Target, Immunity protein 53 from Eubacteriales (possibly a single domain of it): MSIDKFWIAYEYDREKMTAERVYRYDHGLMERKKIDGTWFEEREALCIFCGEDWDYEDITEEEANKITVKF

Starting binder, a nanobody of 126 residues: QVQLVESGGGLVQAGGSLRLSCAASGRTDSIRIMGWFRQAPGKEREIVGAIRLVFDQTYYADSVRGRVTISRDYAQNTVYLQMNSLKPEDTAVYYCAATTGSVGRDPRSPEVYEYWGQGTQVTVSS

The site consists largely of a loop stretch of the target, G51 to D58, in which aromatic W54 and Y56 lie among acidic residues. Helical I48 and F49, strand residues F6 and I8, and loop residues M1, I3 and R14 complete it. Both chains are numbered sequentially, without an antibody numbering scheme. All structures and binding effects here are computed, and only experiments could confirm them.

In the starting model, binder I33, A50, R52, Q57, Y59 and P107 gather around target W54. Binder R32 and R52 form salt bridges with target D58, and the binder's framework R65 pairs with target E52. Each round edits the working design, the best so far, and is judged against it.

Round 1 changes R to Y at position 32 in CDR1 and R to P at position 52 in CDR2, and the predicted effect is negative. The variant cannot be placed reliably on the target. Neither replacement has the charge to pair with target D58, and proline cannot match arginine's reach to target F6 and W54. Either loss could be responsible.

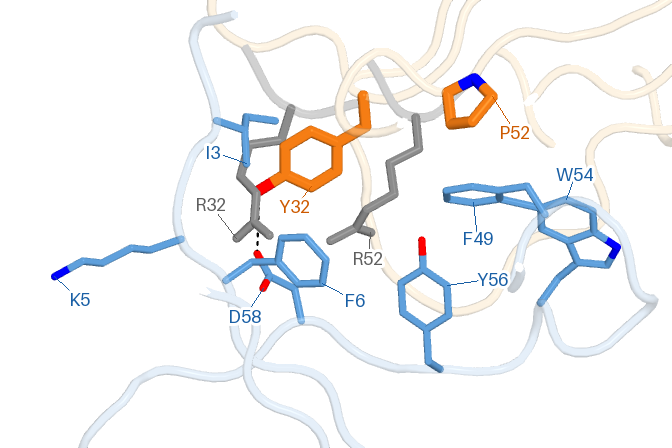
R to Y at position 32 and R to P at position 52 near target F6, W54 and D58, with old side chains gray, new ones orange and target residues blue. In every panel, a dashed line is a polar contact in that particular model; the text follows the consensus of the predictions, so the two can differ.

Round 2 combines Q to H at position 57 in CDR2 with S to P at position 102 in CDR3. The pair ranks lower, and its pose is uncertain. Binder Q57 had hydrogen-bonded to target W54, Y56 and the backbone of I48, G51 and D53, while binder S102 bonded to the backbone of target D58. Disturbing both polar attachments together may cost too much, but neither edit can be judged separately.

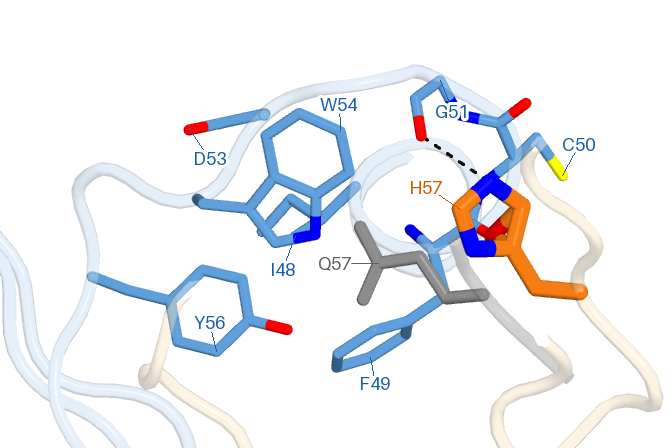
Q to H at position 57, with target I48, F49, G51, D53, W54 and Y56.

In round 3, I to L at position 31 in CDR1 and G to N at position 104 in CDR3 leave the ranking about level. Leucine, like isoleucine, only grazes target I3. Asparagine gives up glycine's backbone hydrogen bond to target D58 and rests against R14 and E57. Binder R52 gains a bond to the backbone of target Y56, while binder F55 leaves target L46. The gains and losses appear to cancel, and the edits are not kept.

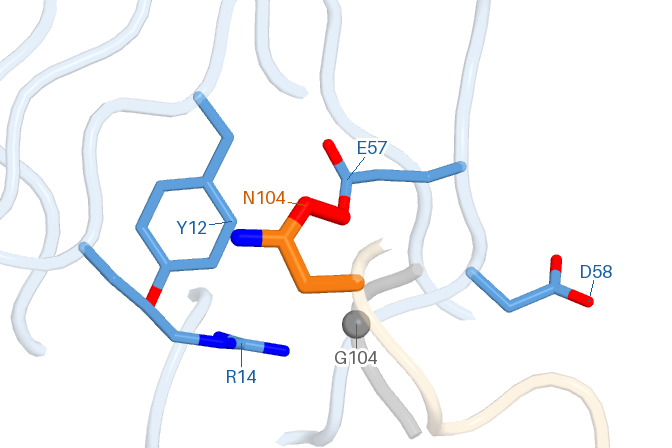
G to N at position 104, with target R14, E57 and D58.

Round 4 brings I to K at position 31 and T to A at position 100 in CDR3, with no appreciable change in predicted binding. Neither new residue keeps a lasting contact, and the old ones offered little. Binder R32 picks up a hydrogen bond to the backbone of target K5, and binder Y59 slips off target W54. Both edited positions seem peripheral, and the starting sequence stays.

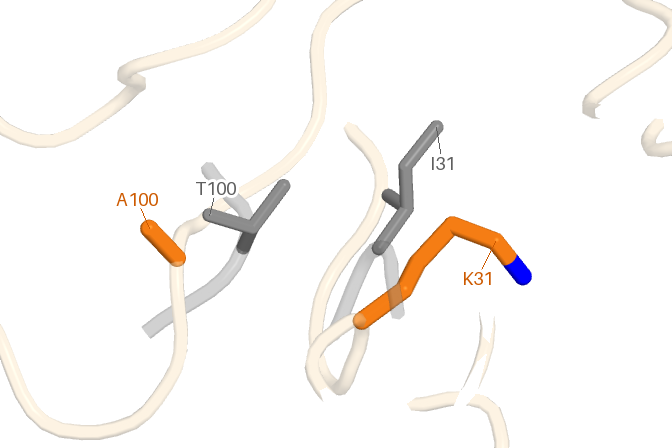
I to K at position 31 and T to A at position 100, with no target residue close enough to draw.

Round 5 makes two CDR2 edits, F to T at position 55 and Q to H at position 57. This variant scores far above the start and becomes the working design. Phenylalanine lay against target Y25, L46 and F49. In a shifted pose, the smaller threonine fits among target F6, F49 and Y56 and hydrogen-bonds to Y56. Histidine retains glutamine's bonds to target Y56 and the backbone of I48 and G51, and its ring lies against I48, F49 and W54.

The neighbors adjust too. Binder R52 trades its salt bridge with target D58 for hydrogen bonds to the backbone of W54 and Y56, and binder V54 leaves target I3 and meets D58. A plausible reading is that less bulk at 55 lets CDR2 settle against the target loop. Histidine also featured in round 2, so its value may depend on its partner edit.

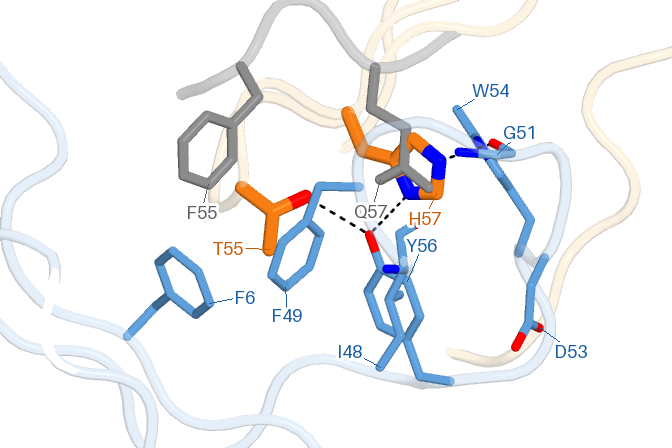
F to T at position 55 and Q to H at position 57, with target F6, I48, F49, G51, W54 and Y56.

Round 6 tries R to Y at position 52 with H to F at position 57, and is predicted to diminish binding greatly. No dependable pose emerges. Phenylalanine lacks the ring nitrogens with which histidine can bond to the target, and tyrosine is unlikely to reproduce arginine's bonds to the backbone of target W54 and Y56. This aromatic patch seems to need hydrogen-bond donors as well as flat surfaces.

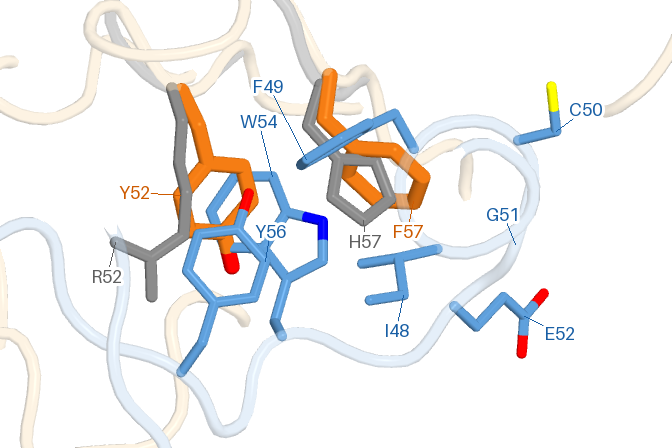
R to Y at position 52 and H to F at position 57, overlaid on the earlier pose with target I48, F49, G51, W54 and Y56.

With A to I at position 50 in CDR2 and V to S at position 103 in CDR3, round 7 is far inferior by the score. The model finds no convincing placement. Alanine sat at the edge of target W54, where a branched side chain might crowd the ring, and serine removes the nonpolar surface that valine laid against target E57. The two effects cannot be separated.

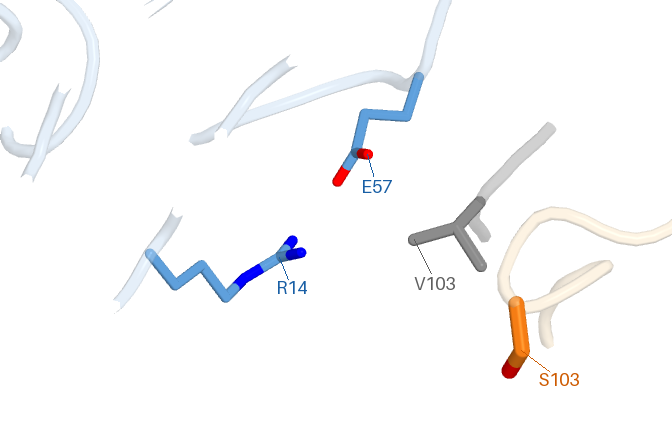
V to S at position 103, overlaid on the earlier pose with target R14 and E57.

Round 8 changes L to V at position 53 in CDR2 and G to D at position 104, and scores below the working design. Both leucine and valine merely brush target I3. Glycine skimmed the target from W54 to E57, whereas aspartate keeps only a faint contact with E57. The contacts change little, though a new negative charge beside target D55 and E57 may be unfavorable.

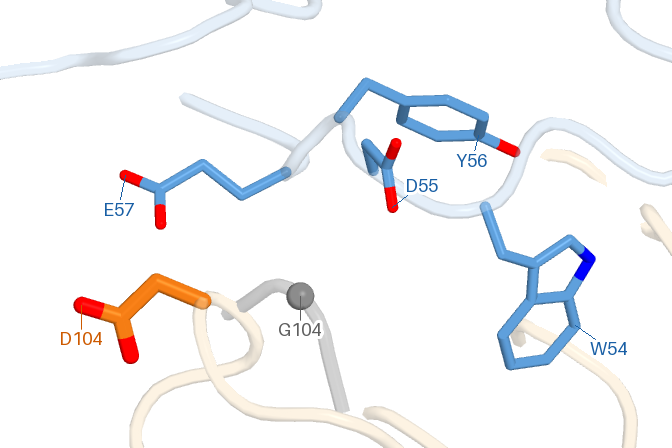
G to D at position 104, with target W54, D55, Y56 and E57.

Round 9 changes R to A at position 32, and the predicted effect is negative. Alanine cannot reach the target, so the salt bridge with target D58 disappears, and a new contact from binder S102 to D58 does not compensate. As a lone edit, this is direct evidence for arginine here, probably because of its charge.

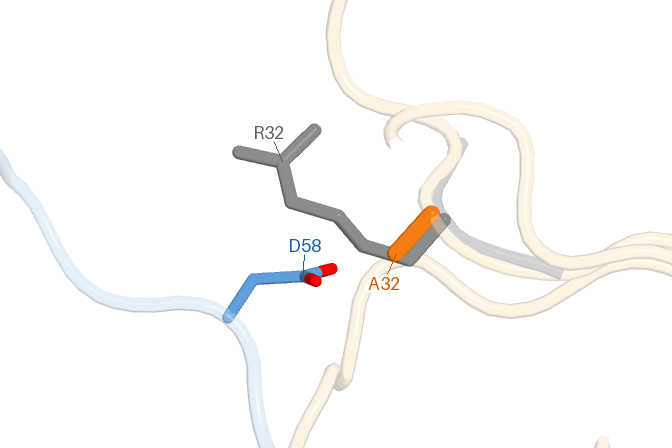
R to A at position 32, with target D58.

Round 10 pairs R to Y at position 52 with G to P at position 104. It ranks far lower, without a trustworthy pose. Arginine's hold on target W54 and Y56 is again removed, and proline restricts a backbone that runs close to the target loop. The shared edit with round 6 casts suspicion on tyrosine at 52 without isolating it.

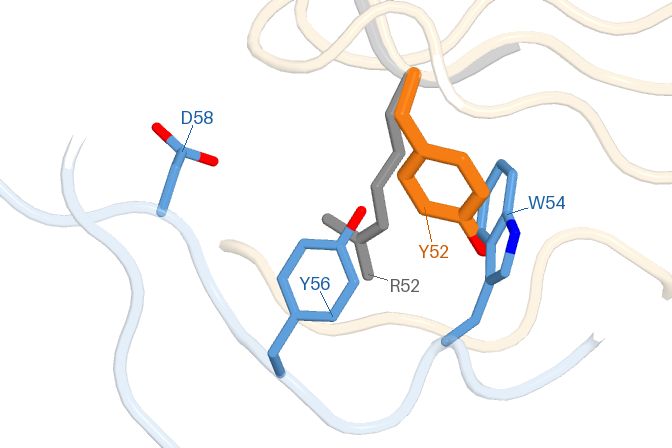
R to Y at position 52, overlaid on the earlier pose with target W54, Y56 and D58.

Round 11 introduces T to P at position 58 in CDR2 and S to P at position 102, which together are predicted to boost binding. Both are carried forward. Position 58 stays in light contact with target G51 and W54, while the slight contact at 102 moves from target E57 and D58 to R14. The clearer changes lie elsewhere: binder H57 adds a backbone hydrogen bond with target W54, binder R108 forms a salt bridge with target D55, and binder D62 no longer sits near the like-charged target E52. The prolines may steady the loops in a helpful shape. Unlike in round 2, the serine being replaced has no hydrogen bond to lose.

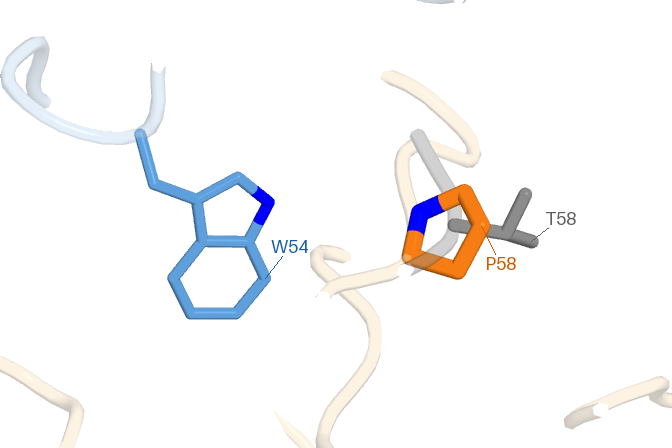
T to P at position 58, with target W54.

In round 12, two CDR3 edits, V to I at position 103 and P to A at position 107, rank about even with the working design. Isoleucine reaches target E57 as faintly as valine, and alanine takes over proline's contact with target W54. These conservative swaps seem to preserve the fit, and neither is adopted.

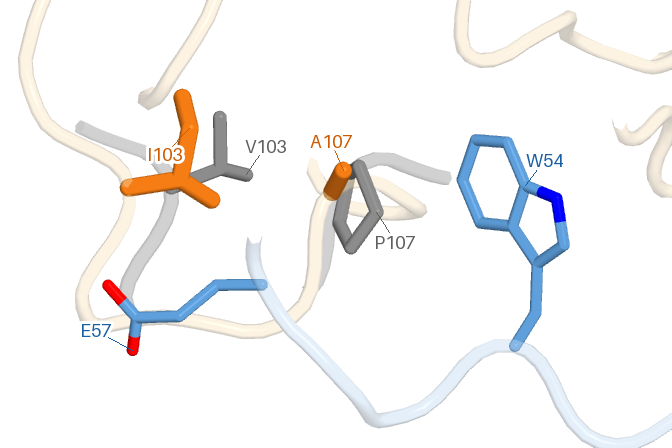
V to I at position 103 and P to A at position 107, with target W54 and E57.

Round 13, V to S at position 54 in CDR2, is inferior by the score. Serine hydrogen-bonds to target D58 but gives up valine's snug fit against target F6 and D58. The salt bridges from binder R32 and R108 also vanish, as does the backbone bond between binder H57 and target W54. Valine's nonpolar bulk apparently seats the loop in a way that supports these other contacts.

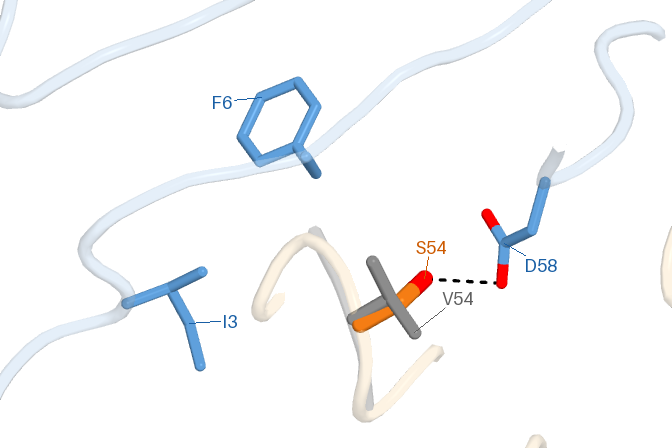
V to S at position 54, with target I3, F6 and D58.

For round 14, R to L at position 52 and R to Y at position 108 in CDR3, the predicted effect is strongly negative. The pose is left unresolved. Leucine's side chain cannot donate hydrogen bonds to the backbone of target W54 and Y56, and tyrosine cannot form a salt bridge with target D55. Removing positive charge opposite an acidic loop is a likely cause.

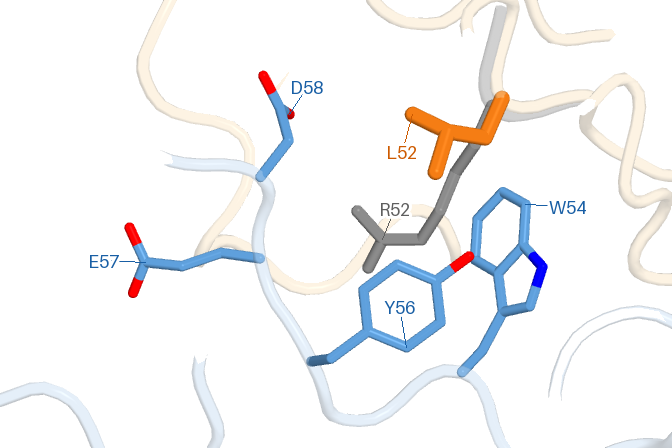
R to L at position 52, overlaid on the earlier pose with target W54, Y56, E57 and D58.

Round 15, V to Y at position 103, is superior by the score and gives the new working design. Valine was only just within reach of target E57, whereas tyrosine lies against target R14. Aromatic rings associate well with arginine's flat, charged group, and the longer side chain probably covers surface that valine and isoleucine miss. The gain belongs to this edit alone.

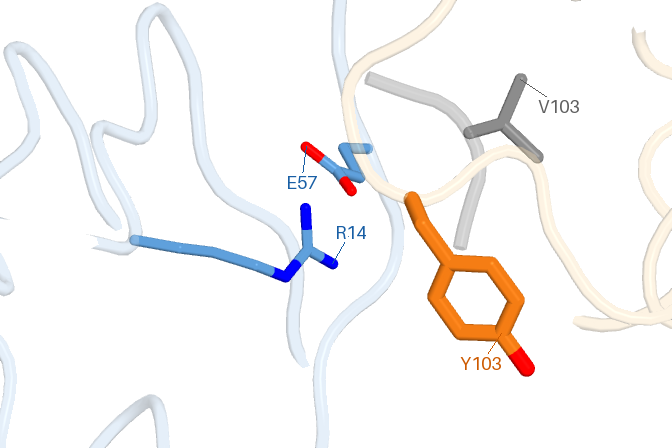
V to Y at position 103, with target R14 and E57.

Round 16 changes G to S at position 104 and P to G at position 107, and ranks lower. Serine replaces glycine's backbone hydrogen bond to target E57 with bonds to D58, while glycine at 107 retains little of proline's contact with target W54. Since alanine was tolerated at 107, losing the side chain altogether may be the cost, though serine could contribute.

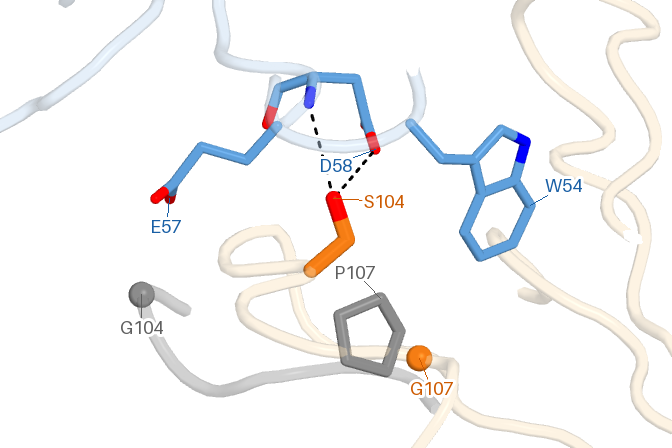
G to S at position 104 and P to G at position 107, with the old binder overlaid on the new pose beside target W54, E57 and D58.

Round 17 makes V to A at position 112 and E to D at position 114, both in CDR3, and scores below the working design. Neither position engages the target consistently before or after, so the contacts do not explain the drop.

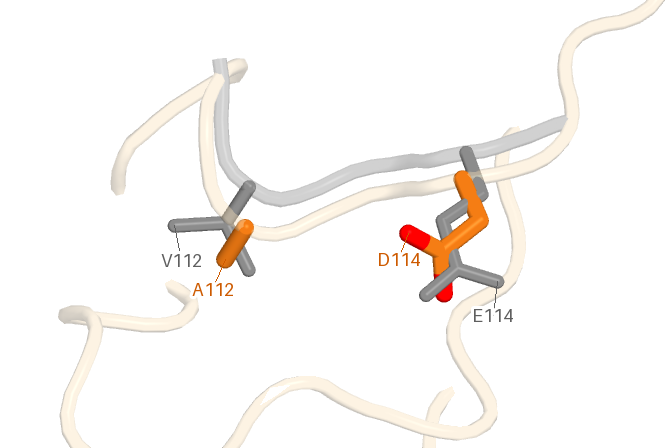
V to A at position 112 and E to D at position 114, with no target residue close enough to draw.

The best design overall comes from round 15 and carries T55, H57, P58, P102 and Y103. It ranks far above the start, and its interface is predicted with confidence.

Final binder: QVQLVESGGGLVQAGGSLRLSCAASGRTDSIRIMGWFRQAPGKEREIVGAIRLVTDHPYYADSVRGRVTISRDYAQNTVYLQMNSLKPEDTAVYYCAATTGPYGRDPRSPEVYEYWGQGTQVTVSS

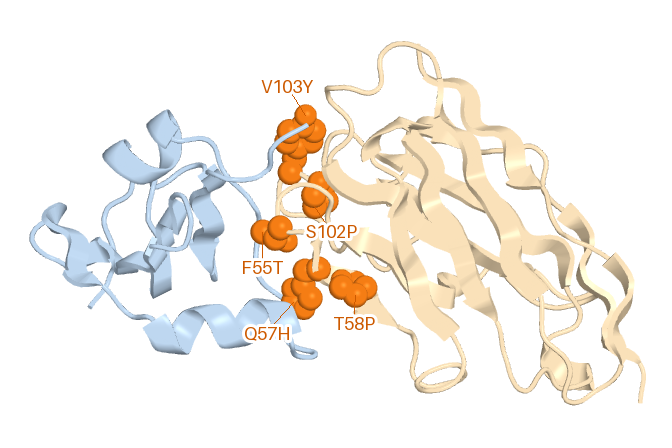
The final complex, with the target pale blue, the binder pale orange and side chains that differ from the start as orange spheres.

The predictions favor a binder that surrounds target W54 and hydrogen-bonds to the backbone around it. CDR2 carries much of this interface, with arginine at 52, nonpolar valine at 54 against target F6, and the pairing of small, polar threonine at 55 with histidine at 57. Binder I33, A50, Y59 and a small side chain at 107 complete the enclosure of W54. Binder arginines at 32, 65 and 108 meet target D58, E52 and D55, respectively. An aromatic ring at 103 suits target R14, the prolines at 58 and 102 are favored as a pair, and nothing tried improves on glycine at 104.

The same predictions argue against removing arginine at 32 or putting serine at 54, each tested alone. Paired edits also warn against replacing arginine at 52 or 108, losing the hydrogen-bonding side chain at 57, adding bulk at 50, placing an acid or proline at 104, or cutting 107 back to glycine.